Q: Which surface of the target does this binder cover?

A: The target is small ribosomal subunit protein bS6 from unclassified Elusimicrobiota. The minibinder, 81 residues long, lays two helices across the target's β-sheet, where nonpolar and aromatic side chains mix with charged ones. It also reaches a neighbouring loop and the C-terminal tail.

Q: Here is the target sequence: MQIYETVLILKSVLADPEVVEFVEKTKLTISGESGELVSHEIWGRRKLTHIIGKAREGIYVYLKYKGTPGLLKKMAHNFSVSDTVLREMTVLLRDRKMREKKPKKIKPAVAPAAAVQA

And here is the starting binder: SEAEQQRRMSAVIQRLLDAVREALETVRRYGGKMSRGEVRRRLRAIEHVIDFIEIMENDFNPSQKRQLRENRALLERLKAQ

The two are predicted to dock like this:
Amino acid sequence: MQIYETVLILKSVLADPEVVEFVEKTKLTISGESGELVSHEIWGRRKLTHIIGKAREGIYVYLKYKGTPGLLKKMAHNFSVSDTVLREMTVLLRDRKMREKKPKKIKPAVAPAAAVQA
Amino acid sequence: SEAEQQRRMSAVIQRLLDAVREALETVRRYGGKMSRGEVRRRLRAIEHVIDFIEIMENDFNPSQKRQLRENRALLERLKAQ
Repeated sequence: MQIYETVLILKSVLADPEVVEFVEKTKLTISGESGELVSHEIWGRRKLTHIIGKAREGIYVYLKYKGTPGLLKKMAHNFSVSDTVLREMTVLLRDRKMREKKPKKIKPAVAPAAAVQA
Repeated sequence: SEAEQQRRMSAVIQRLLDAVREALETVRRYGGKMSRGEVRRRLRAIEHVIDFIEIMENDFNPSQKRQLRENRALLERLKAQ
């Protein structure tokens, strides 16, 4: 089990109950794959610095959760097929101290939403 | 509360900026010991994270905006090598 942080940007047209429902569905996915949603926050509607498609704003959602790479794959798939997710970024937090001097990487834990892939 | 939420969001933004800076510094310091392909892979991954972070820039404090610009500038310098 590893700890992941995901930031989602959802379409701003979603009403507040729809955002809550999205989070609850995501929590069920996490628990169904033997993970644990540690915490979540709905940071609300915010103006995007860059337009994504035609979207000038989005709804920011933060998730902190424990899971396996298999869970991560399932979440990436669910986000990629969802028409409500504009962008997502998942970061795997690693222990960065007291390790070999090998170069460290930042890895997107999953591929960006299809709109970013070239 | 709203104030607590803003503090937590700012903390997440700061963690992402710090991780990007560390990854950039790793390439800067040790890139000569990596293959060109490995350097390019790392820089593309870092750029992807910076591109995402930039979407959120309106919510940064002034220090975070400066850190983002510095990280982008270093990325572009490393890409040109």

What kind of evidence ranks its mutants?

A: Every structure and every gain or loss in binding comes from computation, with no measurement to confirm it. Each mutant is built on, and compared with, the reference, meaning the best design so far.

Q: What does Arg15→His do in the binder's first helix?

A: Predicted affinity stays about the same. Arg15 forms a salt bridge with target Glu5, whereas histidine hydrogen-bonds to that glutamate and rests against target Leu93. The new contacts may offset the lost charge pair. The starting design remains the reference.

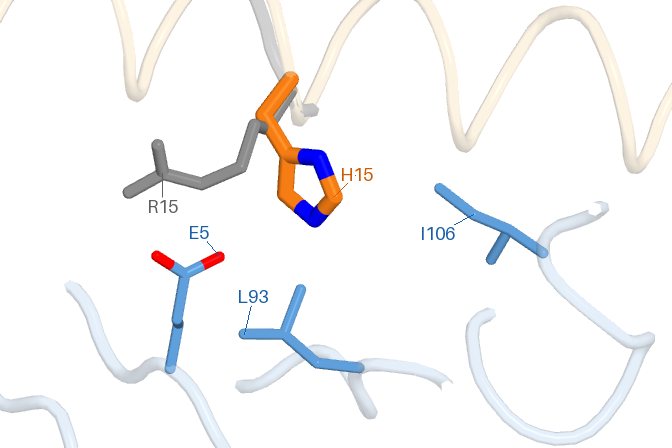
Arg15→His near target Glu5, Leu93 and Ile106, with the old side chain overlaid in gray, the new one in orange and target residues in blue. The close-ups each come from a single predicted structure, whose polar contacts are dashed; some don't hold up in repeat predictions, and the text doesn't count them.

Q: And Gln5→Val, near the start of that helix?

A: The modelled interface improves, and this mutant becomes the reference. Valine gives up glutamine's hydrogen bond to the backbone of target Ile42 but stays against target Trp43. The binder shifts, so that its Glu2 forms a salt bridge with target Arg46 and its Asn58 meets target Thr49 more closely. The gain may come from that repositioning, or from a nonpolar side chain suiting the tryptophan ring.

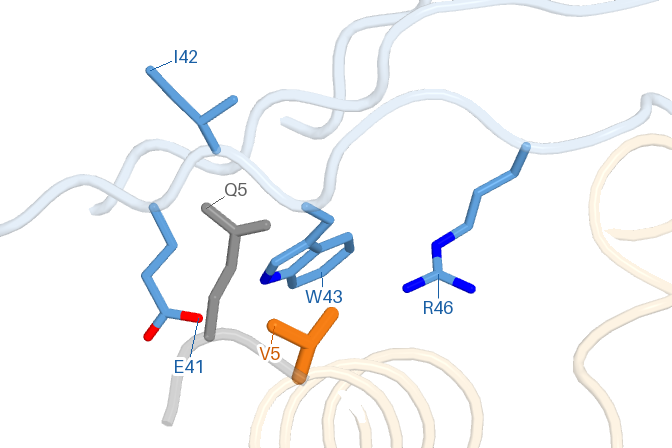
Gln5→Val beside target Glu41, Ile42, Trp43 and Arg46.

Q: What about Leu16→Phe with Ile53→Leu, one in each helix?

A: Predicted affinity increases greatly, and both are carried forward. Leu16 lies against target Val91, while the broader phenylalanine also covers Glu5, Val7 and Met89 on the sheet. Ile53 has no lasting contact, and leucine there only grazes target Met89. Binder Met56 trades target Val7 for Trp43, and binder Asn58 loses a hydrogen bond to target Lys47. Fuller coverage of the sheet is a plausible cause, but neither replacement is assessed alone.

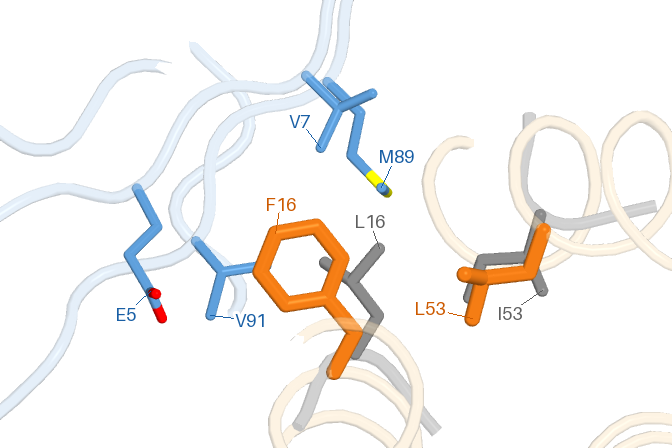
Leu16→Phe and Ile53→Leu with target Glu5, Val7, Met89 and Val91.

Q: How does Ala45→Arg fare in the second helix?

A: By the model, it is about as likely to bind, so alanine stays. Alanine brushes Pro108 and Val110 in the target's tail, and arginine only brushes Val110. The longer, charged side chain finds no steady partner.

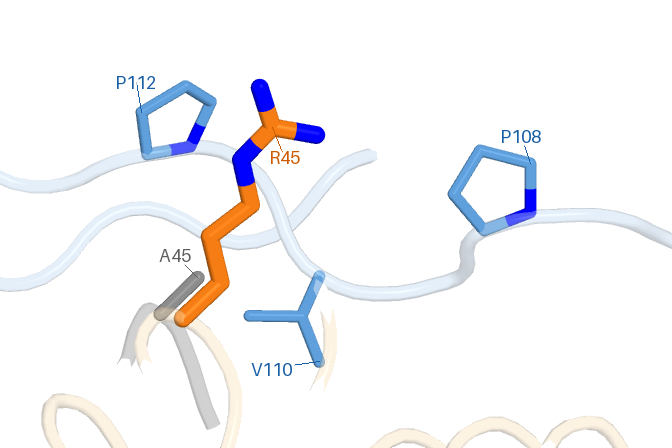
Ala45→Arg near target Pro108, Val110 and Pro112.

Q: Back in the first helix, what follows from Phe16→Tyr?

A: The modelled interface holds level, and phenylalanine is retained. Tyrosine covers the same target residues and adds a hydrogen bond to Glu5. That bond may only repay the cost of taking the hydroxyl out of water.

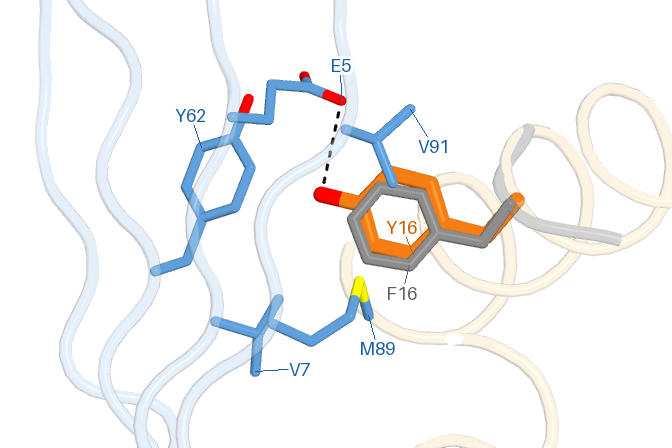
Phe16→Tyr among target Glu5, Val7, Tyr62, Met89 and Val91.

Q: And Asn58→Asp, in the second helix?

A: There is little change in predicted affinity, so the reference stands. Both residues sit against target Thr49 and hydrogen-bond to it through their backbone. Aspartate adds a side-chain bond to Thr49, and binder Glu22 gains a salt bridge with target Arg94, but these additions bring no clear benefit.

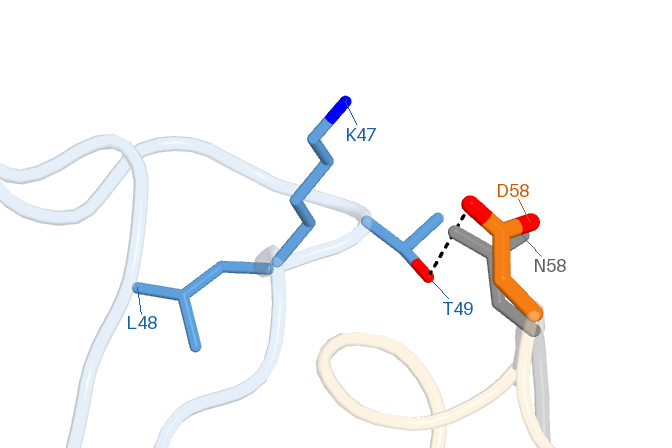
Asn58→Asp beside target Lys47, Leu48 and Thr49.

Q: What happens with Met56→Glu, in the same helix?

A: This mutant is less likely to bind, by the model, and is set aside. Methionine lies against target Trp43 and Tyr60. Glutamate keeps Tyr60 and hydrogen-bonds to it, but loses Trp43. Despite some added contacts along the first helix, binder Glu57 and Asn58 also lose their backbone bonds to target Thr49. A carboxylate probably suits this aromatic patch poorly.

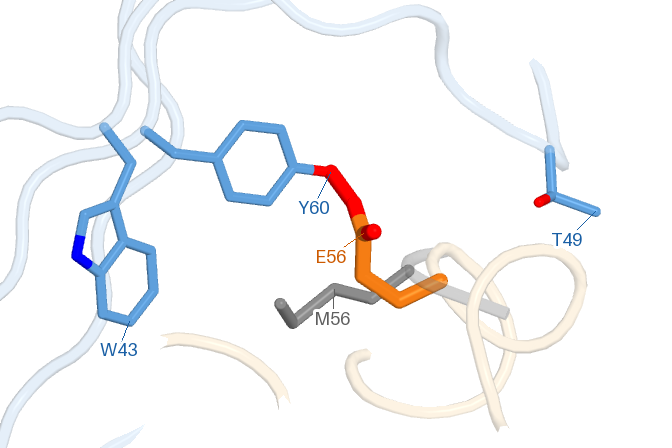
Met56→Glu with target Trp43, Thr49 and Tyr60.

Q: What about Lys33→Gln in the first helix together with His48→Arg in the second?

A: The pair leaves predicted affinity much as it is, and neither is kept. Position 33 makes no persistent contact with either side chain. His48 hydrogen-bonds to the backbone of target Glu88 and Ala114, and arginine loses those bonds, which suggests they are dispensable.

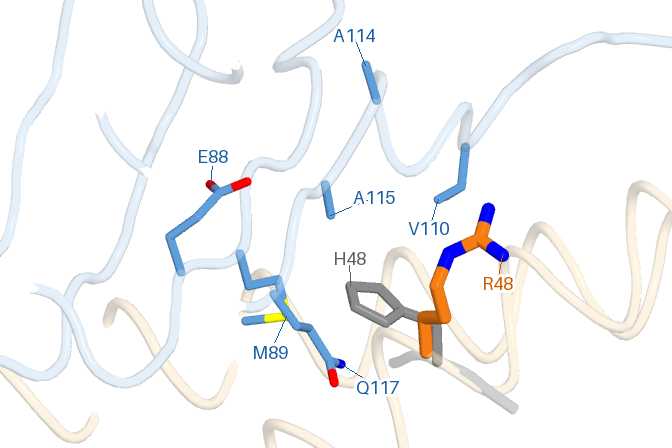
His48→Arg near target Glu88, Met89, Val110 and Ala114.

Q: And Glu2→Asp, at the binder's N-terminal end?

A: The model finds binding about equally likely, and Glu2 stays. Glutamate forms a salt bridge with target Arg46, which the shorter aspartate hardly reaches. That bridge therefore seems to contribute little, and is unlikely to explain the earlier gain with Val5.

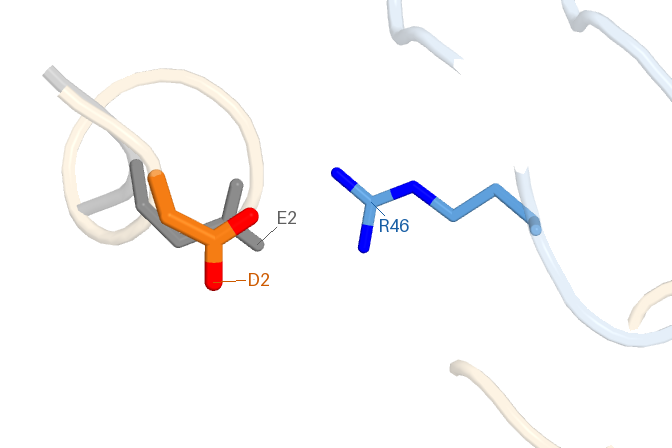
Glu2→Asp beside target Arg46.

Q: One turn along, what does Gln6→His do?

A: It makes no real difference to the modelled interface and is not adopted. Glutamine has only a glancing contact with target Arg46, and histidine has no steady one, so there appears to be little to lose.

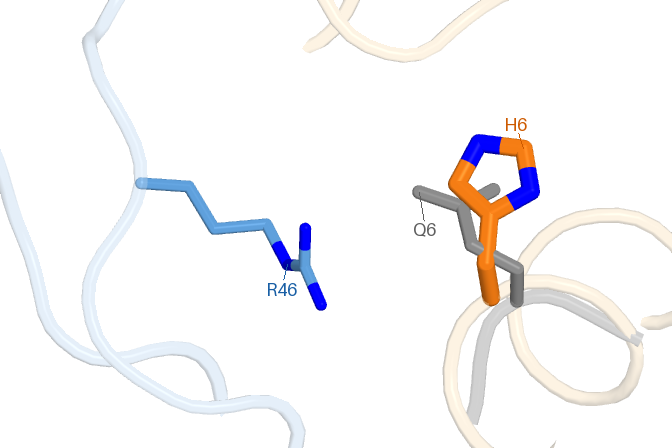
Gln6→His near target Arg46.

Q: How do Phe52→Lys and Asp59→Ala fare together in the second helix?

A: The modelled interface deteriorates sharply, so both are dropped. Phe52 spans target Val7, Ile9, Arg87, Glu88 and Met89. Lysine keeps only Glu88 and Met89, with a hydrogen bond to the Glu88 backbone. Alanine removes the salt bridge from Asp59 to target Arg46, and binder Val49 and Met56 lose target Met89 and Trp43, respectively. A positive charge on a largely nonpolar patch near Arg87 could be responsible, as could the lost bridge, or both.

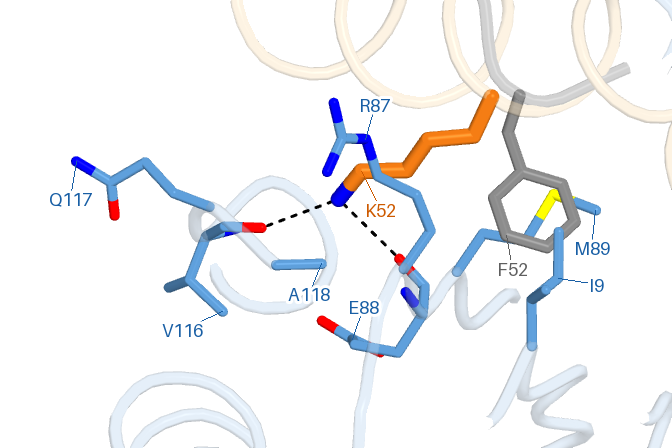
Phe52→Lys with target Ile9, Arg87, Glu88 and Met89.

Q: What does Met56→Trp give?

A: Predicted affinity is roughly unchanged, so methionine remains. Tryptophan preserves the contacts with target Trp43 and Tyr60 and also reaches target Val7. The site apparently accepts a large ring without rewarding the extra bulk.

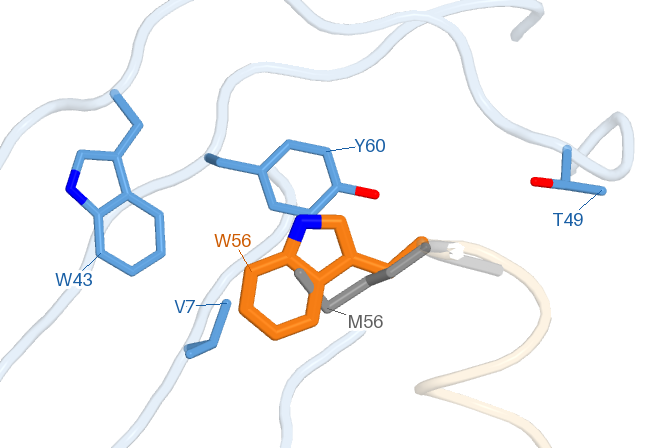
Met56→Trp among target Val7, Trp43, Thr49 and Tyr60.

Q: And Met56→Leu?

A: Predicted affinity decreases, and the reference keeps Met56. Leucine touches target Tyr60 but no longer Trp43. Being nonpolar is evidently not enough here: methionine and tryptophan may have a reach that the shorter, branched leucine lacks.

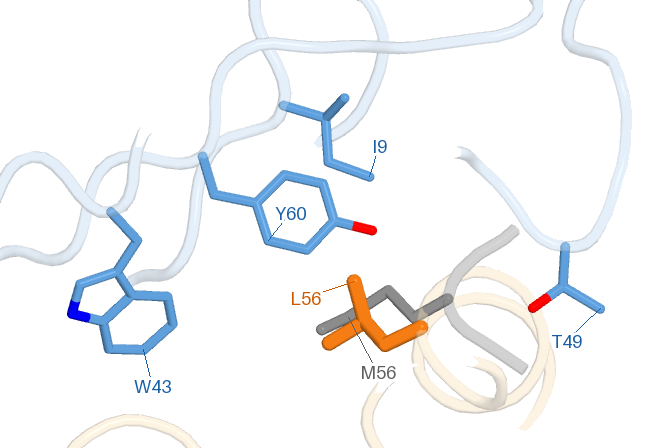
Met56→Leu with target Ile9, Trp43, Thr49 and Tyr60.

Q: What about Phe52→Tyr with Glu57→Thr, both in the second helix?

A: The modelled interface is comparable, and neither is carried forward. Tyrosine keeps phenylalanine's contacts and adds a hydrogen bond to the backbone of target Val7. Threonine keeps the backbone bond to target Thr49, exchanging glutamate's packing there for a side-chain hydrogen bond. Binder Met56 loses target Trp43 with no net penalty, so that contact alone may not explain the results at position 56.

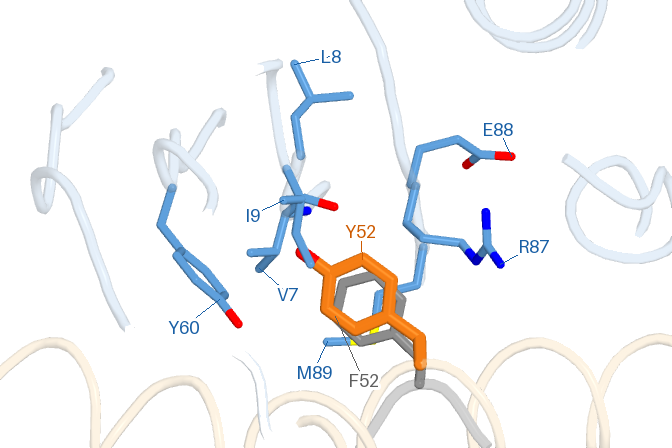
Phe52→Tyr among target Val7, Ile9, Arg87, Glu88 and Met89.

Q: What does His48→Arg do by itself?

A: By the model, binding is about as likely as before, and histidine stays. The bonds to target Glu88 and Ala114 vanish again, while arginine merely skims target Gln117. This supports the inference that the binder does not depend on them.

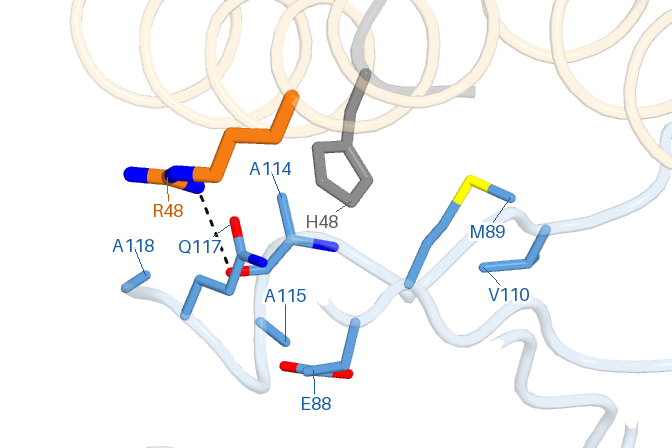
His48→Arg near target Glu88, Met89, Ala114 and Gln117.

Q: And Phe52→Val?

A: This mutant is more likely to bind, by the model, and becomes the reference. Valine keeps target Arg87 and Met89 but gives up Val7, Ile9 and Glu88, and binder Met56 loses target Trp43. Meanwhile binder Met9 gains target Tyr60, and binder Phe16 gains target Thr6 and Thr90. The local contacts do not explain the gain, though a smaller nonpolar residue may let the first helix settle more closely on the sheet.

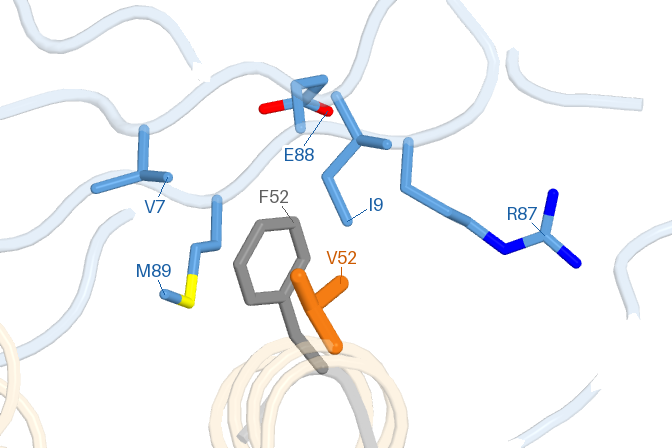
Phe52→Val with target Val7, Ile9, Arg87, Glu88 and Met89.

Q: Which design ranks highest overall?

A: It combines Gln5→Val, Leu16→Phe, Phe52→Val and Ile53→Leu, and its predicted affinity is far above that of the start, with a confidently modelled interface. Its sequence is: SEAEVQRRMSAVIQRFLDAVREALETVRRYGGKMSRGEVRRRLRAIEHVIDVLEIMENDFNPSQKRQLRENRALLERLKAQ

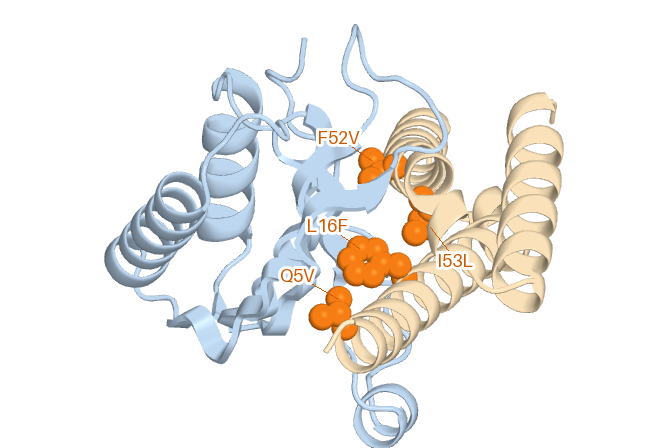
The whole final complex, with the target pale blue, the binder pale orange and the side chains that differ from the start as orange spheres.

Q: So what does this target want from a binder?

A: The predictions favor nonpolar coverage of its sheet. In the binder's first helix, that means valine at position 5, joining Met9 and Val12 around target Trp43, and an aromatic ring at 16 over target Val7, Met89 and Val91. Phenylalanine and tyrosine serve about equally there, although the gain with Phe16 cannot be separated from Leu53.

In the second helix, they favor compact valine over a ring at 52, and a long nonpolar side chain or large ring, methionine or tryptophan, at 56 beside target Tyr60. Polar contacts frame this core: the binder's backbone at 55, 57 and 58 bonds to target Thr49, while its Arg8, Arg15 and Asp59 pair with target Glu41, Glu5 and Arg46, respectively.

The predictions disfavor glutamate or leucine at 56, and especially lysine at 52 combined with alanine at 59. Extra hydrogen bonds, and the replacements at peripheral positions 2, 6, 45 and 48, leave predicted affinity about where it is.